A methionine sits amid arginines on a helix of RsbW, a serine-protein kinase from Nocardia, forming an oily spot in charged surroundings. That helix and a neighbouring strand are the site for an 80-residue minibinder. Every structure and outcome here is a prediction, and none rests on a binding measurement.

Target sequence: MMIQRPRQAQPSTPLRVRLPAEPRNLVMVRRALRDWLPTTGMASERVDDVVLAVTEVCSNAIEHGYRDRPGTVHVEGWATRSAVHLVVTDHGRWRPPRPDPGEVRGRGLRLVRALVPEVRLETGSTGTSVELRLPLSG

Starting binder: ERLMAARLPGDEGEAPITLDGWRERDPRTGRPFTLFIARYIGPDGSLEVIPIPVDDPAVAAFYLRNPEALARRARAIFAQ

A model of the two together, with the target as the first chain:
């Protein structure tokens, strides 16, 4: 029997962090996530790895967003019964990567994928988003 | 080290706001600054978290003494 379940929000409050794309604001991301992730039911031993992964994603977004003008980085988080979702979006002006793809961005996502198994990168004319999905055991 | 922890009620129609303050160092330059962090529940029910870095220690000291002024700045930062 196939039952289509409505998507239900977890009772925890969704998170929205908005920061100017400057490296010194990364400490706020770490503090916000360390405070918020436990409210989602995430196991305490996973929190530091997730904070490290999201910080690395934010750091990469900051480096990219400085090309022509200052930008903003958004971190949005929410939880379902099965997973925590985190999305990092660069709302500054997106520029296509140069033809030399060996640059820092690939290495940063490699670390992120080592820490978080479900990572999706989407690039568009209005910016770049990195989506992280973190399964919960409960 | 935490320099501030305050919770202020909002004016009519505004959510209450939580303010924290910390001594930090800029990772690029090594120079010290005060990072204030404002938190409030936005109109869509999300927890908004907003950084307010302050380089000038006299300005940081002003906000430590006048958290309501910091709250007004926090609410205005992304309103433009």
């Amino acid at each position: 029997m196939m039952i289509q379940r409505p998507r239900q929000a977890q009772p925890s409050t969704p998170l929205r962090v908005r920061l100017p794309a400057e490296p010194r604001n990364l400490v706020m991301v770490r503090r916000a996530l360390r405070d918020w992730l436990p409210t989602t039911g995430m196991a305490s031993e996973r929190v530091d790895d997730v904070v490290l992964a999201v910080t690395e994603v934010c750091s990469n977004a900051i480096e990219h967003g400085y090309r022509d003008r200052p930008g903003t980085v958004h971190v949005e988080g929410w939880a379902t019964r099965s997973a925590v979702h985190l999305v990092v979006t660069d709302h500054g002006r997106w520029r296509p990567p140069r033809p030399d793809p060996g640059e820092v961005r690939g290495r940063g996502l490699r670390l992120v994928r080592a820490l978080v198994p479900e990572v999706r990168l989407e690039t568009g004319s209005t910016g770049t988003s990195v989506e992280l999905r973190l399964p919960l055991s409960g | 080290e935490r320099l501030m922890a305050a919770r202020l009620p909002g004016d009519e129609g505004e959510a209450p706001i939580t303010l924290d303050g910390w001594r930090e160092r800029d990772p690029r330059t090594g120079r010290p600054f005060t990072l204030f962090i404002a938190r409030y529940i936005g109109p869509d029910g999300s927890l908004e978290v907003i950084p307010i870095p302050v380089d000038d220690p006299a300005v940081a000291a002003f906000y430590l003494r006048n958290p309501e002024a910091l709250a007004r700045r926090a609410r205005a930062i992304f309103a433009q």

The binder's fourth strand pairs with the target's strand, while its second and third strands cover the helix around target Met28. Each round edits the best binder so far, called the parent sequence.

## Round 1: W22Y

With W22Y, the binder is predicted to bind about equally well. Trp22, on its second strand, rests against target Arg31, and tyrosine does the same. Either aromatic face seems adequate for an arginine to lie on. The parent sequence keeps tryptophan.

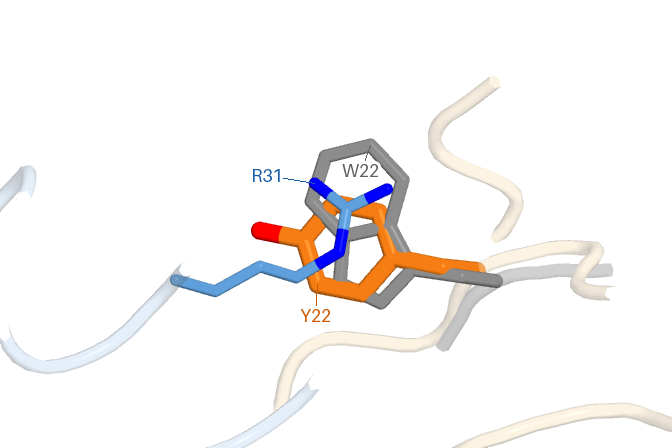
W22Y beside target Arg31, with the old side chain gray, the new one orange and target residues blue. Dashes in these pictures mark polar contacts in a single prediction; the text follows the consensus of the predictions, so the two can differ.

## Round 2: D55T

Next is D55T, and the predicted call is reduced binding. Asp55, in a binder loop, forms a salt bridge with target Arg24. Neutral threonine only grazes that arginine, so the lost charge pairing is the likely cost.

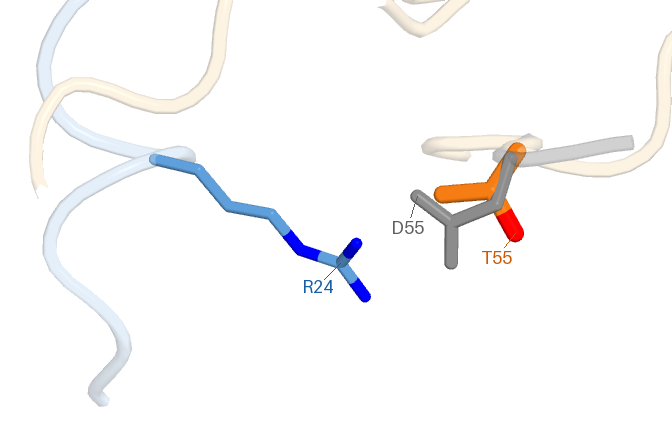
D55T beside target Arg24.

## Round 3: E24D

For E24D, the model reports impaired binding. From the binder's second strand, Glu24 packs against target Val27 and makes a salt bridge with target Arg31. Aspartate keeps the charge but loses the bridge and most of the packing, apparently because it is one carbon too short.

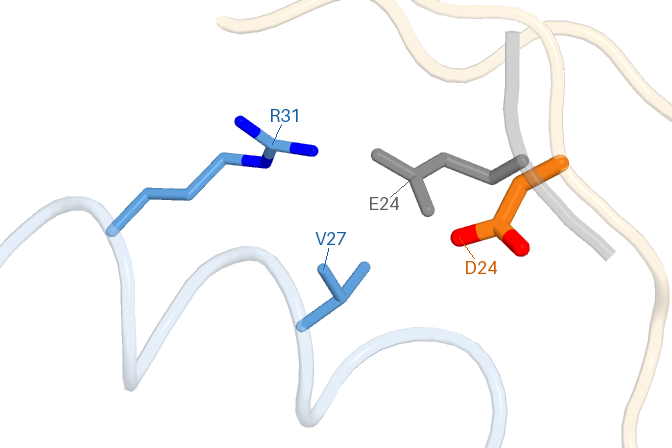
E24D with target Val27 and Arg31.

## Round 4: E24I and S46D

Together, E24I and S46D are a large predicted loss for binding. Isoleucine removes the charge that paired with target Arg31, while aspartate adds one on the fourth strand, where Ser46 fits against target Pro14 and Arg16. No reliable complex emerges, and either edit could be responsible.

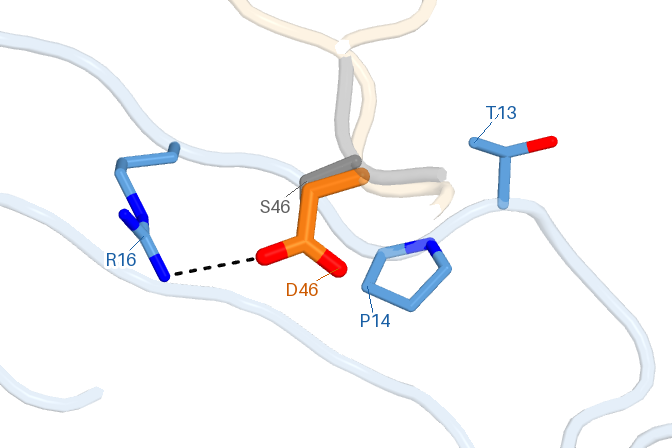
S46D with target Thr13, Pro14 and Arg16.

## Round 5: D26G and L47H

Per the model, D26G with L47H probably impairs recognition of the target. Glycine gives up most of the packing between second-strand Asp26 and target Arg24. On the fourth strand, His47 keeps leucine's backbone hydrogen bonds to target Pro14 and Arg16. Nearby packing shifts too, with binder Val49 leaving target Ala32, so the cause is hard to assign.

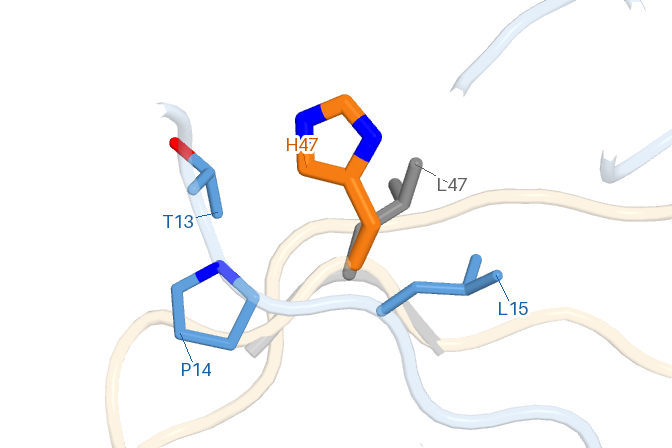
L47H with target Thr13, Pro14 and Leu15.

## Round 6: D55K

If D55K is made, the binder is expected to bind far worse. Lysine puts a positive charge where Asp55 paired with target Arg24, and the model finds no convincing pose. Repulsion would explain why reversing this charge costs more than removing it.

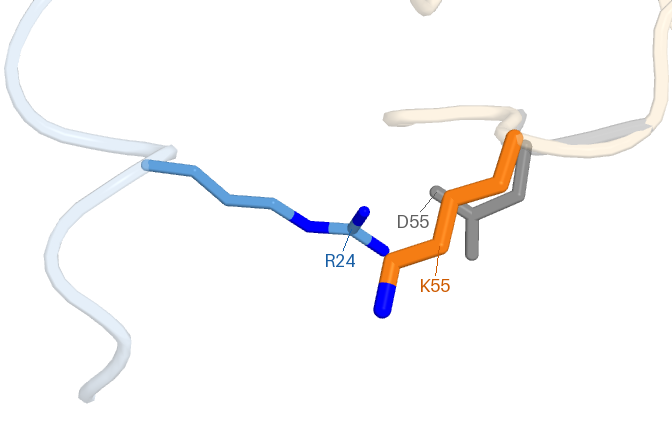
D55K, laid onto the parent sequence's pose, beside target Arg24.

## Round 7: L47F and F78R

For L47F with F78R, the prediction is reduced binding. Phe47 preserves the strand pairing and adds packing on target Leu15. On the binder's second helix, Arg78 trades phenylalanine's packing on target Arg18 for a backbone hydrogen bond to it. Bringing like charges together may offset the new contacts, though neither edit is tested alone.

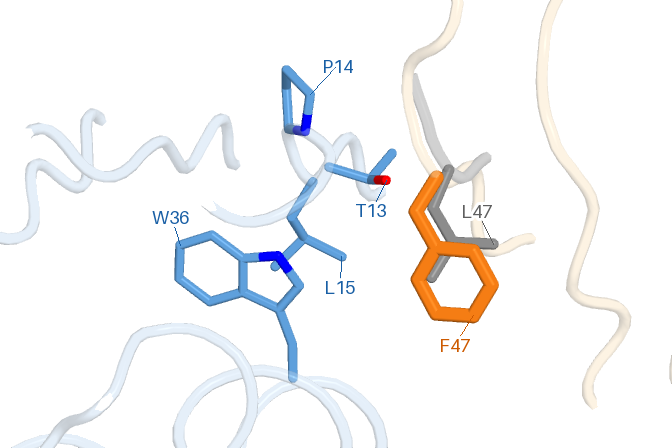
L47F with target Thr13, Pro14, Leu15 and Trp36.

## Round 8: P27L

The model's verdict on P27L is severely impaired binding. Pro27 sits in a binder loop against target Pro23 and Arg24, whereas leucine holds no lasting contact. Proline's ring restricts the backbone, and probably shapes the loop to fit this end of the helix.

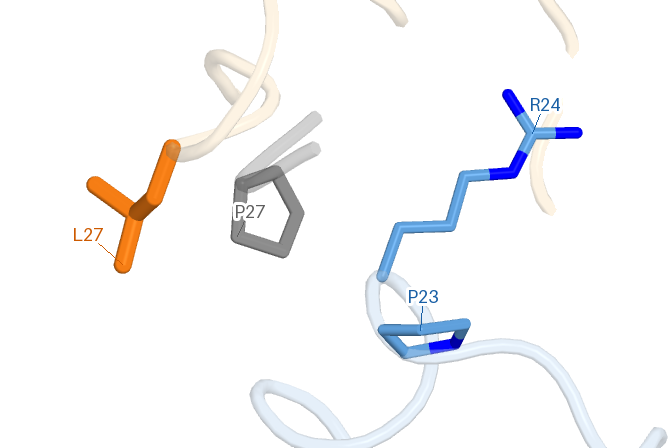
P27L with target Pro23 and Arg24.

## Round 9: S46L and D55F

S46L plus D55F is a major computed loss for binding. Leucine brings bulk to serine's spot beside target Pro14 and Arg16, and phenylalanine cannot form a salt bridge with target Arg24. The binder has no dependable pose. Losing Asp55 already hurts by itself, so this says little about Leu46.

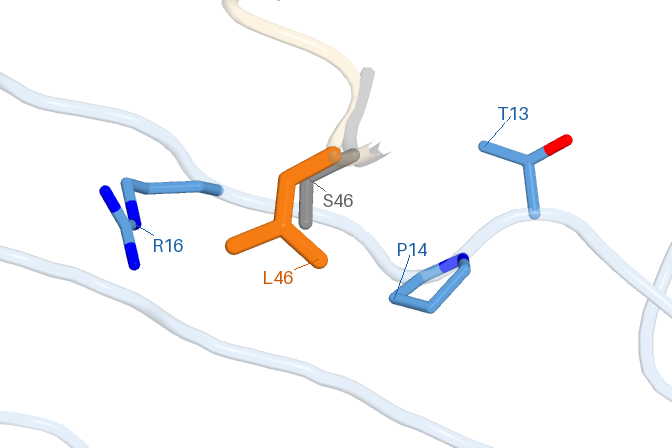
S46L with target Thr13, Pro14 and Arg16.

## Round 10: F78E

According to the model, F78E probably enhances recognition. Phenylalanine's packing on target Arg18 gives way to a backbone hydrogen bond. Binder Pro51 shifts from target Leu19 to Pro20, and binder Pro53 leaves target Arg24. An acid may suit this positive neighbourhood, but no salt bridge appears and the contacts leave the gain unclear. Glu78 joins the parent sequence.

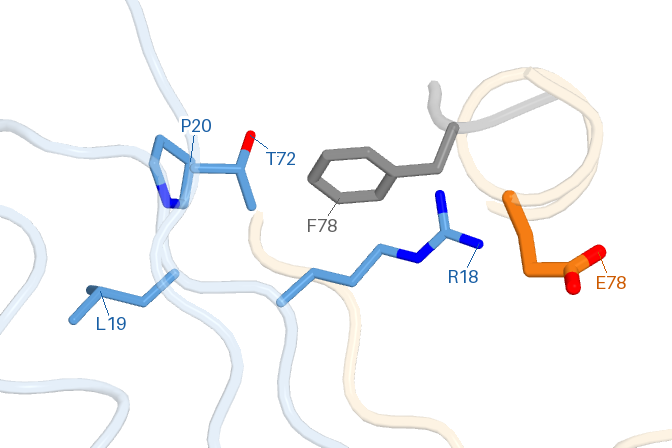
F78E with target Arg18, Leu19, Pro20 and Thr72.

## Round 11: L47V and E78D

With L47V and E78D, the binder is predicted to bind worse. Leu47 now packs on target Leu15, and valine keeps that contact and the strand pairing while also touching target Thr13. Asp78 gains a salt bridge with target Arg18. These apparent gains do not explain the decline.

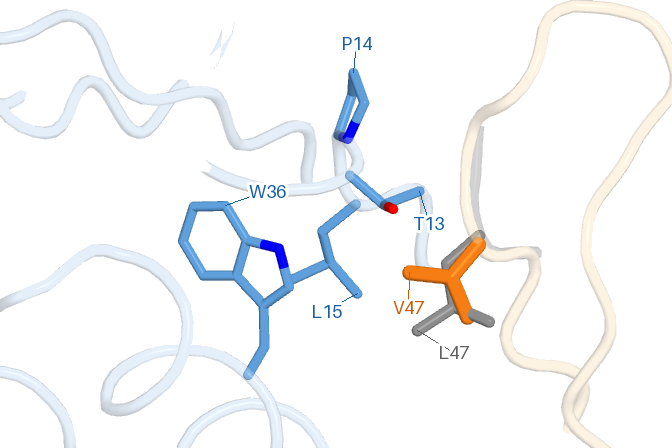
L47V with target Thr13, Pro14, Leu15 and Trp36.

## Round 12: I37V and L47I

Next come I37V and L47I, with a predicted call of reduced binding. On the third strand, Ile37 packs on target Met28 and Arg31, but the shorter valine reaches only Met28. Ile47 makes the same contacts as Val47. Both rounds place a branch next to the backbone at position 47, a possible liability that neither isolates.

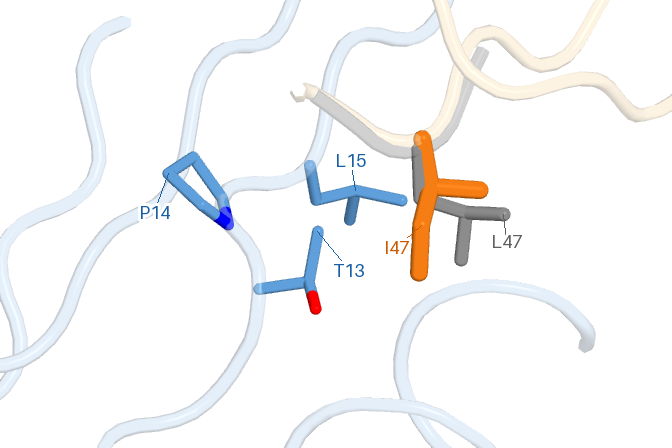
L47I with target Thr13, Pro14 and Leu15.

## Round 13: D26F

Model output for D26F shows badly impaired binding. Binder Asp26 lies against target Arg24, and with phenylalanine there is no credible complex. A small acid probably suits both the arginine and the adjoining binder loop better than a bulky ring does.

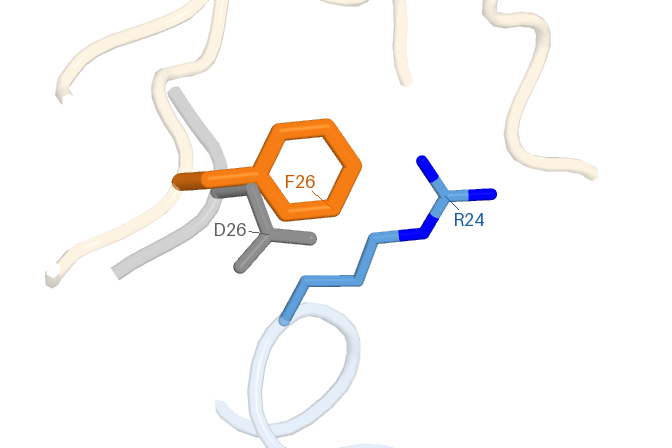
D26F, laid onto the parent sequence's pose, beside target Arg24.

## Round 14: F33L and E48R

F33L with E48R is a steep predicted loss for binding. Leucine removes the third-strand ring that rests on target Arg24, while arginine reverses the charge of fourth-strand Glu48, which pairs with target Arg16. The model cannot place the binder confidently. Lost packing, repulsion or both could be the cause.

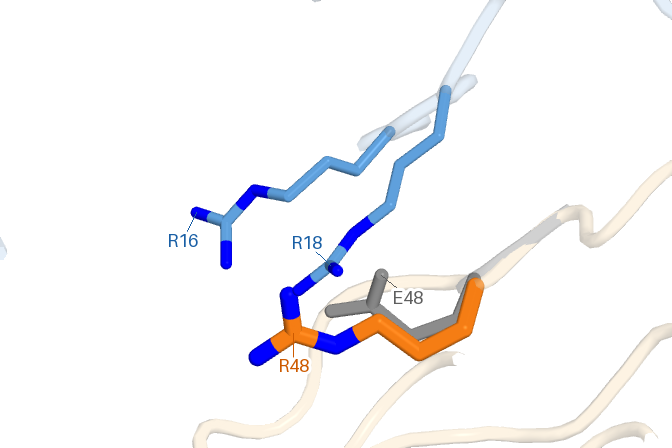
E48R, laid onto the parent sequence's pose, with target Arg16 and Arg18.

## Round 15: I37T and Y40R

Per the model, I37T with Y40R probably improves recognition. Threonine loses isoleucine's contact with target Arg31 and only brushes Met28. Position 40, also on the third strand, makes no stable target contact before or after.

Elsewhere, binder Val49 packs on target Met28, Pro53 returns to target Arg24, and Ile77 gains a backbone hydrogen bond to target Arg18. The binder may settle differently, but these contacts also appear in less successful variants, and neither edit can take sole credit. Both enter the parent sequence.

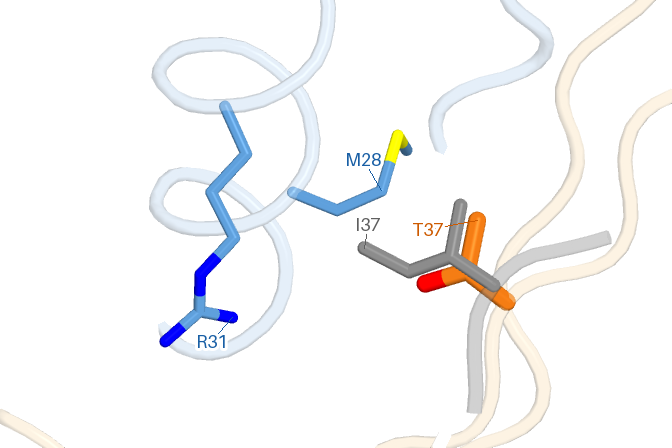
I37T with target Met28 and Arg31.

## Round 16: E78F

If E78F is made, the binder is expected to bind better. Glu78 by now only skims target Arg18, as does the restored phenylalanine, while binder Thr37 gains packing on target Met28. The contacts explain little, but the reversal of round 10 suggests that the preference here depends on the rest of the binder. Phe78 is kept.

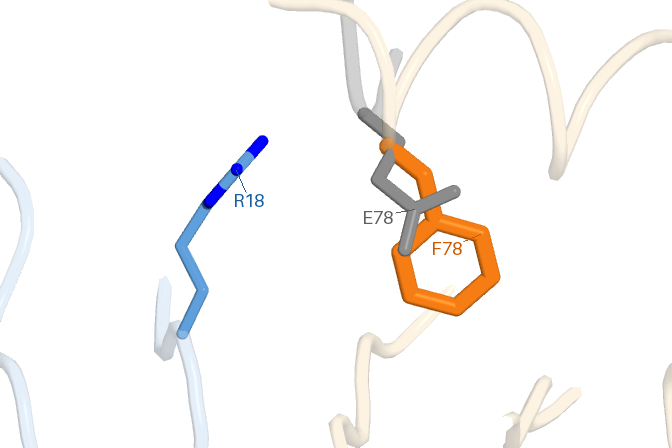
E78F beside target Arg18.

## What the target wants

The best design overall differs from the start only by I37T and Y40R. It has a confidently modelled interface and far better predicted binding.

Final binder: ERLMAARLPGDEGEAPITLDGWRERDPRTGRPFTLFTARRIGPDGSLEVIPIPVDDPAVAAFYLRNPEALARRARAIFAQ

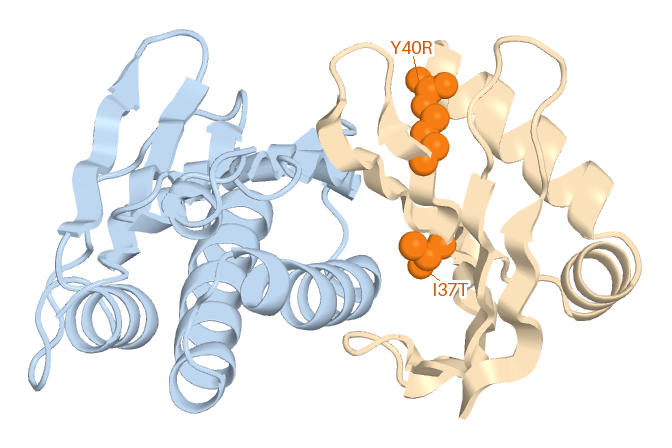
The final complex, with the target pale blue, the binder pale orange and side chains that differ from the start as orange spheres.

The predictions favor acids that can reach the target's arginines, most clearly binder Asp55 for Arg24 and the longer Glu24 for Arg31. Binder Asp44 also pairs with target Arg16, and binder Arg39 with target Asp35. Around target Arg24, they favor keeping the binder's small Asp26 and rigid Pro27, with Phe33 and Pro53 adding packing. Binder position 22 accepts tryptophan or tyrosine.

The core of the modelled interface is backbone pairing from binder Leu47 and Val49 to target Pro14, Arg16 and Arg18, alongside binder Leu35, Thr37, Val49 and Pro51 covering target Met28. Thr37 is favored together with Arg40, and in that setting so is Phe78. Ser46, Leu47 and Glu48 are the cautious choices on the fourth strand, although their replacements come only in paired edits.

The predictions argue against shortening Glu24, neutralizing or reversing Asp55, putting a bulky ring at position 26, or swapping Pro27 for leucine. They also warn that an added contact, even a salt bridge, need not make a better design.